# A nanobody for the YhcF repressor-family protein, one replacement at a time

A single glutamate stands out on this target: it sits on a loop beside a greasy patch, offering a negative charge next to side chains that would rather avoid water. A binder here has to deal with both. The target is YhcF, a DNA-binding transcriptional regulator of the GntR family from Bacillota, and the binder is a nanobody.

Target sequence: MIVQLNLQCDVPLYLQLRNQIVLQIGEGLAQPGERLPTVRELAAQLGVNAMTVNKAYALLKQEGYLVQDRRAGTAVAKHFPPAADFTAKLERDLSLLTAESGLRGIDEETFLALCRKQYRRFGTGARTAKEGSGCSL

Starting nanobody: QVQLQESGGGLVQAGGSLRLSCAASGNDISNWVVGWYRQAPGKEREFVAGIRNSATKYADSVKGRFTISRDNAKNTVYLQMNSLKPEDTAVYYCAAAEGVLAKPYWGQGTQVTVSS

This is the structural model for those sequences.
């Protein structure tokens, strides 16, 4: 189990769980089609309310990262087709990130270098992403 | 039904190196998620590094200094720890699970002590 939740963080636990699952899918630690524990099993394992896990799973299914199989339960999706409005969502999120970055003195070249650093995590083996010890969006 | 045995801990001076081993028995863990965790006295257990197949992940505090690897023929996962600091002093635990959210099997832990 690589997921750790930070109870001292302002980010709600269900969002922390959702974000870590998405990141581990992107990093290749969670594999397409991989079966996940039930809501009850994971809640017991993590020491959190079952509603926290249920909310995270529901959000991940809505976003297309998890699927429900009547026989196998909840699993990682096997395909991630382009979402009709994902690019628009991405542009909105980047608009805020670039504005805040610029206010803090991070210029375009530095911002793009940070972006390239994140993409390298998914293609070259070694990973540097923080897990369970930090606050995540 | 899976048992994990850590080894390779000990006392080392700051700047030194150690290699931890996590040998698995009872089942083949070649496709499993394996992680290293550590717990210092009075602190919560924290993630150090994880591996599955060729995918690896590191805590920020150890990136560039620690390397996780596996030898599937020996059913063993390694943690190479370089440039050790006194704050790396902890009991190091190996954990292995069939998937990222599956219930892990835990080892007994191995003590690492880094003296200044």
């Amino acid at each position: 189990m690589i997921v750790q939740l930070n109870l001292q963080c302002d980010v709600p636990l269900y969002l922390q769980l959702r974000n870590q699952i998405v990141l581990q899918i992107g990093e290749g630690l969670a594999q397409p089609g991989e079966r996940l524990p039930t809501v009850r099993e994971l809640a017991a394992q993590l020491g959190v309310n079952a509603m926290t896990v249920n909310k995270a799973y529901a959000l991940l299914k809505q976003e297309g990262y998890l699927v429900q199989d009547r026989r196998a339960g909840t699993a990682v999706a096997k395909h991630f087709p382009p979402a009709a409005d994902f690019t628009a969502k991405l542009e909105r999120d980047l608009s805020l990130l670039t504005a805040e970055s610029g206010l803090r003195g991070i210029d375009e070249e530095t911002f793009l270098a940070l972006c390239r650093k994140q993409y390298r995590r998914f293609g070259t083996g070694a990973r540097t992403a923080k897990e369970g010890s930090g606050c995540s969006l | 039904q899976v048992q994990l045995q850590e080894s390779g801990g000990g006392l080392v001076q700051a700047g030194g190196s150690l290699r931890l081993s996590c040998a698995a028995s009872g089942n083949d863990i070649s496709n499993w998620v394996v992680g290293w965790y550590r717990q210092a006295p009075g602190k919560e257990r924290e993630f150090v590094a994880g591996i599955r197949n060729s995918a690896t992940k590191y805590a920020d505090s150890v990136k560039g200094r620690f390397t996780i690897s596996r030898d599937n023929a020996k059913n063993t996962v390694y943690l190479q720890m370089n440039s050790l600091k006194p704050e790396d002093t902890a009991v190091y635990y190996c954990a292995a699970a069939e998937g990222v959210l599956a219930k892990p099997y835990w080892g007994q832990g191995t003590q690492v002590t880094v003296s200044s």

Both chains are numbered sequentially, so nanobody numbers may differ from antibody schemes. The glutamate is the target's E34. In the starting model, the binder's R52 forms a salt bridge with it, while the binder's L101 reaches the target's I21, L36, P37 and L42. The target's M1 and I2 lie under the binder's framework.

Structures and outcomes alike come from computation; nothing here has been tested at the bench.

Each step changes the parent, meaning the best design so far.

## G99L and L101I

Problem: CDR3 carries G99, which only grazes the target's E34, and L101, which fills the greasy patch. What happens if G99 becomes leucine and L101 becomes isoleucine?

Solution: A large predicted loss, so the parent stays. The model no longer finds a dependable placement for the nanobody, and the contacts of both residues go with it. Added bulk at G99 may be a cause, but the two replacements came together and neither can be blamed alone.

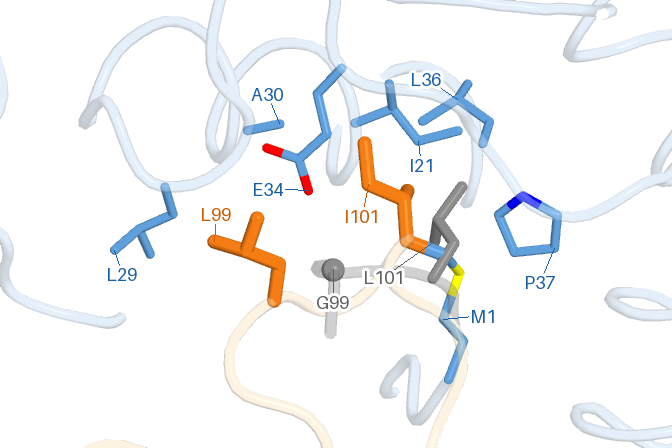
Replacements L101I and G99L near the target's M1, L36 and P37; old side chains are gray, new ones orange, target residues blue. Only one of the repeated predictions is pictured each time, with dashes for its possible hydrogen bonds; some don't hold up in repeat predictions, and the text doesn't count them.

## I51R and T56V

Problem: In CDR2, I51 lightly touches the target's L29, and T56 has no lasting contact. Can an arginine at 51 and a valine at 56 find more to do?

Solution: There is no clear predicted change, and the parent is kept. R51 still only brushes L29, and V56 still reaches nothing. Elsewhere, the binder's V33 and F47 lose their contacts with the target's I2. Both replaced positions appear to sit at the margin of the interface.

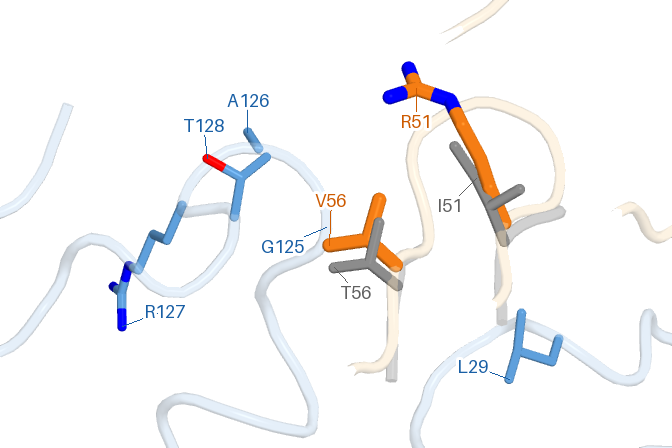
Replacements T56V and I51R, with the target's L29, G125, A126, R127 and T128.

## I51L

Problem: I51 again, this time with a greasy side chain of the same size. Does leucine meet the target's L29 any better than isoleucine does?

Solution: Prediction sees the two as equivalent, and the parent carries on. L51 makes the same light contact with L29 that I51 made. Since neither the shape change here nor the charge in the previous step registers, this position probably has little influence.

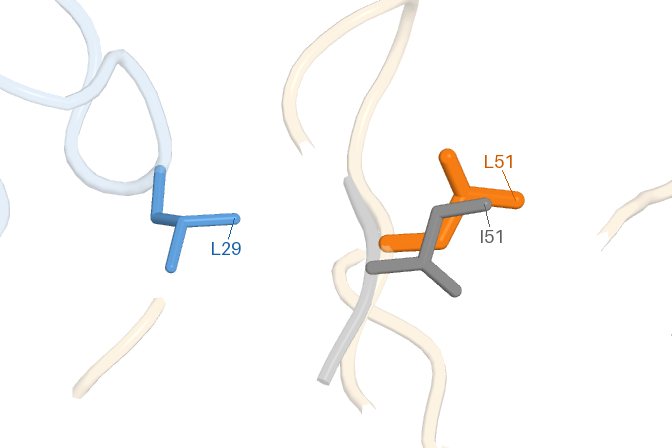
Replacement I51L beside the target's L29.

## G99M and A102L

Problem: G99 and A102 are both small CDR3 residues. A102 lies lightly against the target's M1, P37 and Q45. Would methionine at 99 and leucine at 102 use the space better?

Solution: The result is a large predicted loss, and the parent remains. Once more the model has no reliable placement to offer, so there are no new contacts to read. Larger side chains may not fit in this stretch, though the pair doesn't show which of them matters more.

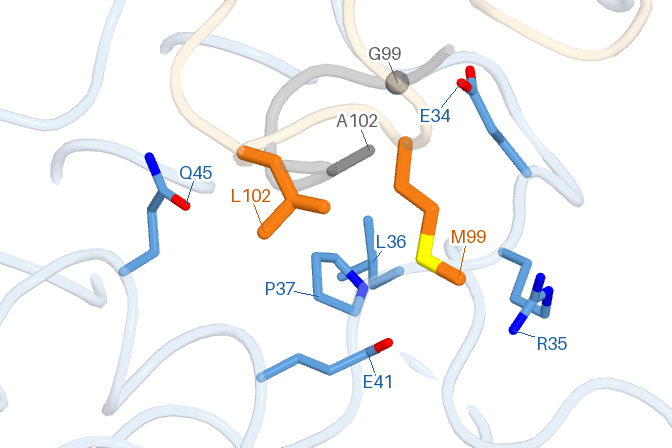
Replacements A102L and G99M, with the target's E34, L36, P37 and Q45 among the residues drawn.

## G50S

Problem: G50, in CDR2, lightly touches the target's I2. What does a small polar serine do there?

Solution: No clear change is predicted, so the parent stands. S50 brushes L29 instead of I2, and the binder's V33 and F47 lose their contacts with I2. Those losses don't show in the outcome, and the contacts alone don't say why.

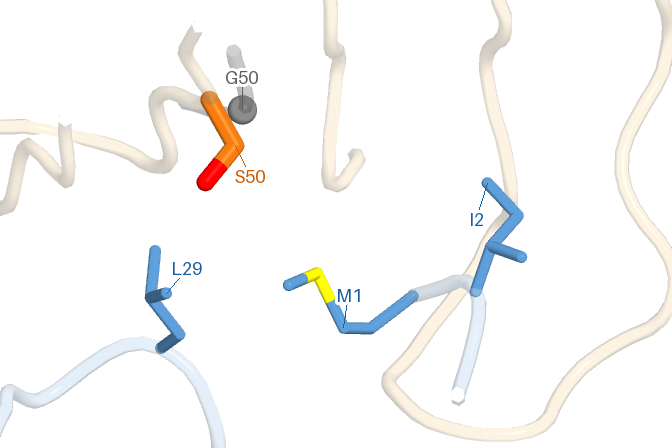
Replacement G50S, with the target's M1, I2 and L29.

## G35W and A55V

Problem: G35, in CDR1, has no lasting contact with the target, while A55, in CDR2, rests on the target's G28 and L29. What if G35 becomes tryptophan and A55 becomes valine?

Solution: This brings a large predicted gain, and the double variant becomes the parent. W35 now covers the target's M1 and I2, where glycine had nothing to offer, and V55 keeps A55's contacts. The whole pose shifts too: the binder's K57 now reaches A126, while V33 loses I2. A broad aromatic surface over M1 and I2 is a likely contributor, but this step alone can't divide the credit.

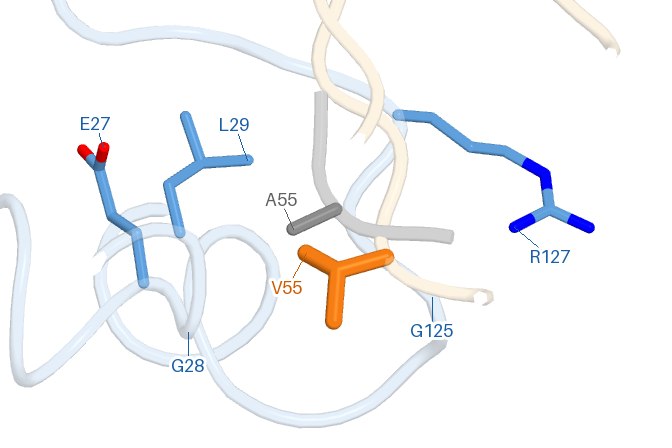
Replacement A55V, with the target's E27, G28, L29, G125 and R127.

## K57L

Problem: In the new parent, the side chain of K57 hydrogen-bonds to the backbone of the target's E27 and R121, and also lies against L29, A126 and A129. Can an uncharged leucine replace it?

Solution: It can, with a plain predicted gain, and L57 joins the parent. On paper the exchange looks poor, because L57 itself touches only E27. Around it, however, the binder's V33 meets L29, D60 meets K117, and the backbone of V100 gains a hydrogen bond to Q24. Perhaps leucine helps by not having to bury a charge, but the contacts don't settle it.

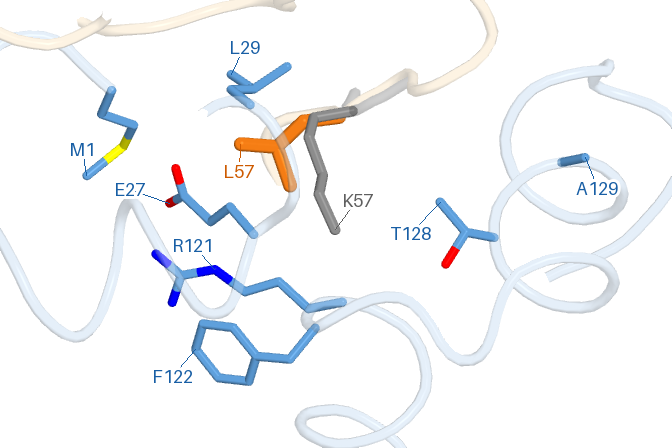
Replacement K57L, with the target's E27, L29, R121 and A129 among the residues drawn.

## P104V

Problem: P104, late in CDR3, sits against the target's I2. Is proline needed, or will valine serve?

Solution: Valine serves about equally well by prediction, which leaves the parent in place. V104 holds the same contact with I2. The backbones of the binder's L101 and K103 lose hydrogen bonds to Q45, apparently at little cost. A compact greasy side chain seems to be enough here.

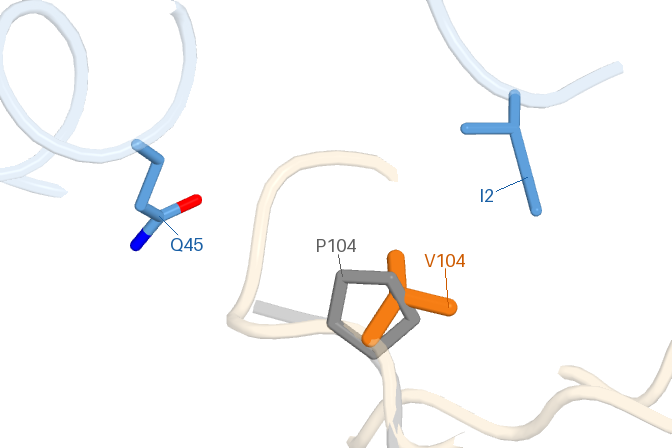
Replacement P104V, with the target's I2 and Q45.

## L57Y and V100I

Problem: L57 touches the target's E27, and V100 nestles against Q24, L29 and A30. What follows if L57 becomes tyrosine and V100 becomes isoleucine?

Solution: A plain predicted loss follows, despite some new contacts, and the parent is retained. Y57 reaches L29, A126 and the backbone of M1; I100 adds L36. But the pose shifts, the backbone of residue 100 gives up its hydrogen bond to Q24, V55 loses L29, and D60 loses K117. The gains may not repay that disruption, and the two replacements can't be separated.

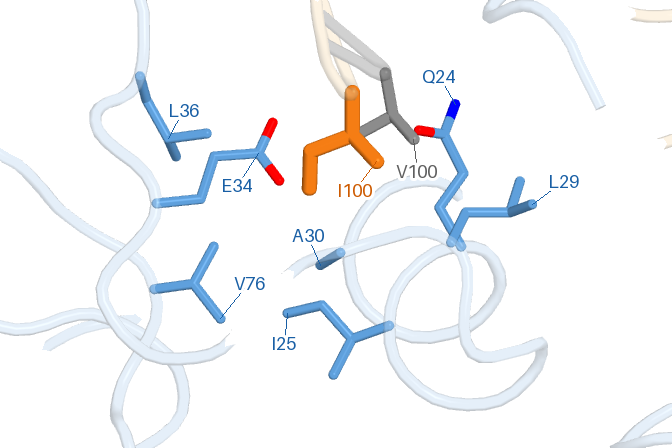
Replacement V100I, with the target's Q24, L29, A30, E34 and L36 among the residues drawn.

## V33L and R52M

Problem: V33 rests on the target's L29. R52 pairs with E34 and hydrogen-bonds to the backbone of L29. Can leucine at 33 and methionine at 52 take over?

Solution: Here the prediction is a large loss, and the parent is unchanged. No trustworthy placement emerges. Methionine can't form a salt bridge with E34, which may contribute, but V33L changed at the same time and the cause stays open.

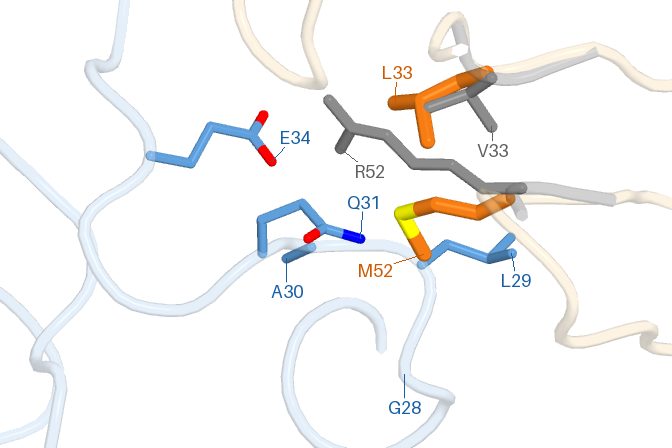
Replacements R52M and V33L laid onto the parent's pose, with the target's L29, Q31 and E34 among the residues drawn.

## V55Y and L57Y

Problem: V55 lies on the target's G28 and L29, close to L57 on E27. Would a pair of tyrosines cover this edge better?

Solution: The pair takes a large predicted loss, so the parent holds. Y55 has no lasting contact at all. Y57 does find L29 and the backbone of E27, yet V33 loses L29 and D60 loses K117. Tyrosine may be too large for position 55, though the paired change leaves some doubt.

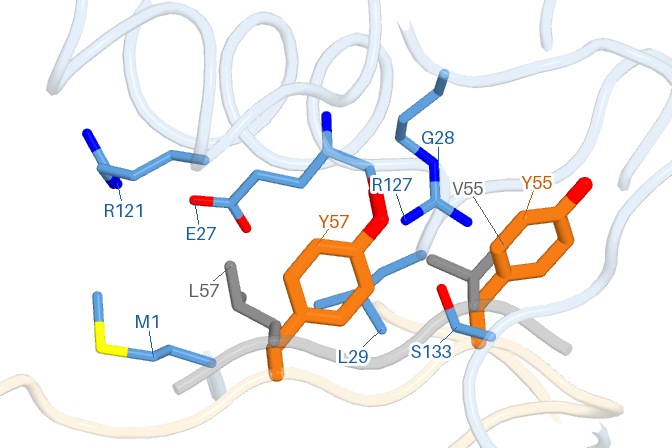
Replacements V55Y and L57Y, with the target's E27, G28, L29 and R121 among the residues drawn.

## P104W

Problem: Back to P104 and its contact with the target's I2. Does a large aromatic side chain improve on it?

Solution: Tryptophan brings a large predicted loss, and the parent keeps its proline. The nanobody has no dependable placement in this model. Valine was tolerated at the same position, so the sheer size of tryptophan is the likeliest problem.

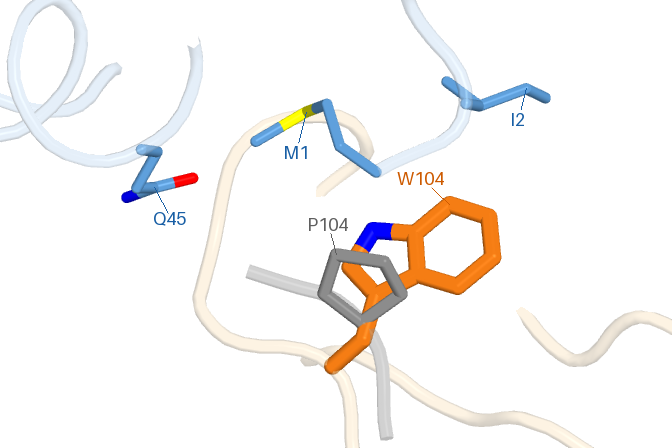
Replacement P104W, with the target's M1, I2 and Q45.

## L101F

Problem: L101 fills the patch formed by the target's I21, L36, P37 and L42, and its backbone hydrogen-bonds to Q45. What does phenylalanine do in its place?

Solution: A plain predicted gain makes this variant the parent. F101 trades P37, L42 and the Q45 bond for M1, Q24, I25 and V76, while keeping I21 and L36. Its backbone, like that of the neighboring A102, now hydrogen-bonds with the backbone of M1. The larger aromatic ring probably covers more of the greasy surface, although the pose also shifts.

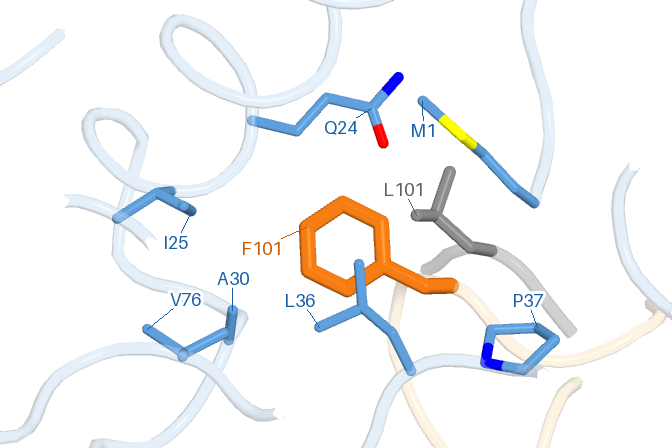
Replacement L101F, with the target's M1, Q24, I25, L36 and V76 among the residues drawn.

## R52H

Problem: R52 still holds its salt bridge with the target's E34 and its hydrogen bond to the backbone of L29. Can histidine stand in?

Solution: Predicted binding is about the same, and the parent goes forward with arginine. H52 keeps the hydrogen bond to L29 and adds contact with Q31, but the salt bridge disappears. Retaining a polar link to L29 may be what compensates.

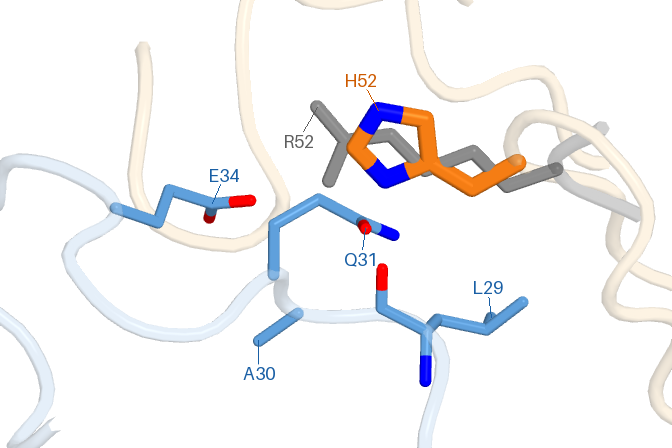
Replacement R52H, with the target's L29, A30, Q31 and E34.

## F101V

Problem: F101 now spans the target's M1, I21, Q24, I25, L36 and V76. Would a smaller greasy side chain, valine, be enough?

Solution: It gives a large predicted loss, and F101 stays in the parent. V101 touches only L36, P37 and L42, and the backbone bonds from residues 101 and 102 to M1 are gone. W35 and F47 pick up M1, without rescuing the design. Valine is probably too small to cover the patch.

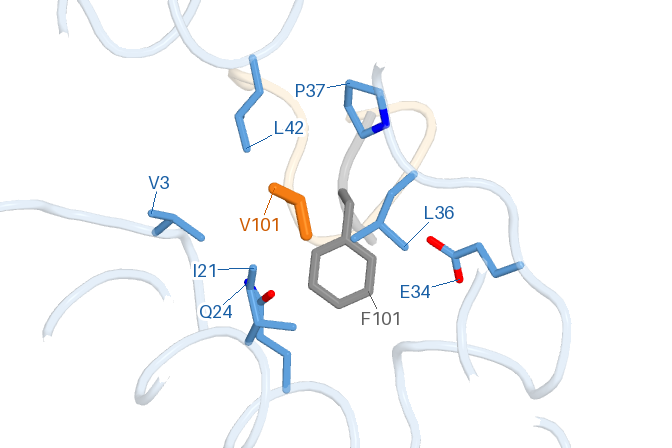
Replacement F101V, with the target's I21, Q24, L36, P37 and L42 among the residues drawn.

## W35G

Problem: W35 arrived together with V55. In the current parent it rests on the target's I2. What happens if it alone goes back to glycine?

Solution: The reversal causes a large predicted loss, and the parent keeps tryptophan. G35 has no lasting contact, V33 loses L29, D60 loses K117, and the backbone of F101 loses its bond with M1. This isolates position 35: the aromatic surface over I2 appears to matter in its own right.

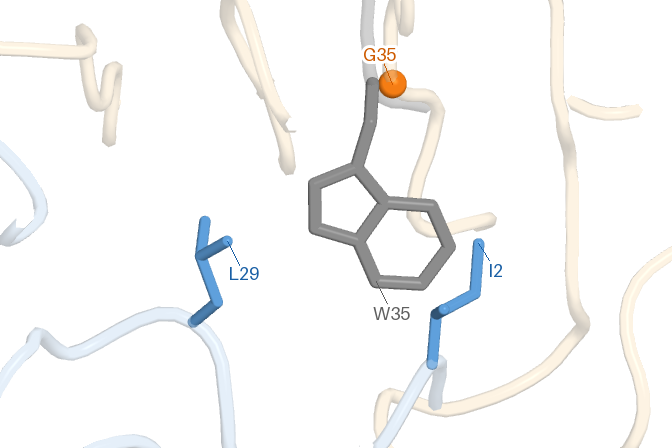
Replacement W35G, with the target's I2 and L29.

## Y58M

Problem: The backbone of Y58, in CDR2, hydrogen-bonds with the backbones of the target's R127 and A129. What if the residue becomes methionine?

Solution: Little or no change is predicted, so the parent is left alone. M58 shows no lasting contact, and both backbone bonds vanish. Why that costs so little isn't clear from the contacts.

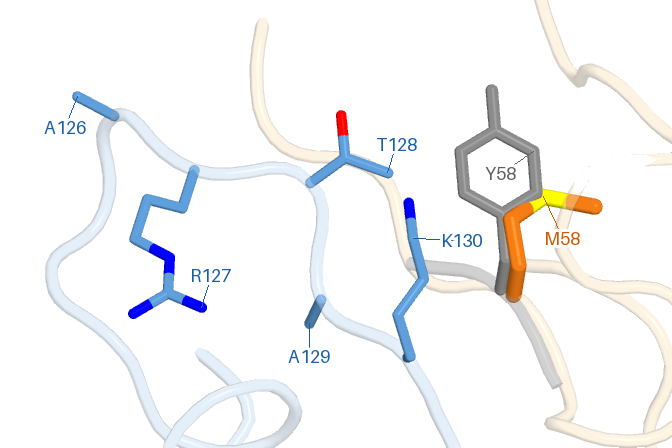
Replacement Y58M, with the target's A126, R127, T128, A129 and K130.

## The design that comes out ahead

The best design overall is the parent from the L101F step. It carries G35W, A55V, K57L and L101F, and has a large predicted gain over the start.

Final nanobody: QVQLQESGGGLVQAGGSLRLSCAASGNDISNWVVWWYRQAPGKEREFVAGIRNSVTLYADSVKGRFTISRDNAKNTVYLQMNSLKPEDTAVYYCAAAEGVFAKPYWGQGTQVTVSS

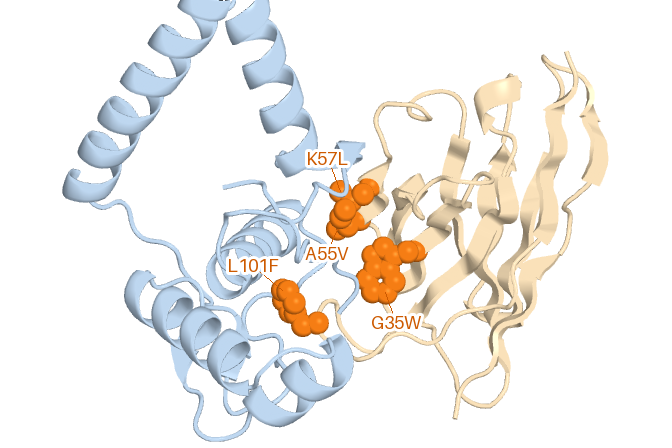
The whole final complex, with the target pale blue, the binder pale orange, and the side chains that differ from the start shown as orange spheres.

## What this target wants from a binder

The predictions favor a large aromatic side chain at position 101, set against the target's I21, I25, L36 and V76. Phenylalanine outranks leucine, and valine falls well short. They also favor tryptophan at 35 over the target's I2, the one part of its original pair tested alone.

At 57, leucine is preferred to lysine. Tyrosine appeared only in losing pairs, so its own effect is uncertain. At 55, valine works within the best design, and tyrosine looks risky.

Position 52 faces E34 and L29. Arginine and histidine rank alike, so a polar side chain that can hydrogen-bond to L29 seems a sensible choice; methionine failed only alongside V33L. At 104, stay compact: proline or valine, not tryptophan. Keeping G99 and A102 small is the cautious choice, since larger residues there appeared only in failed pairs. Positions 50, 51 and 58 tolerated the changes tried, which makes them poor places to look for large gains.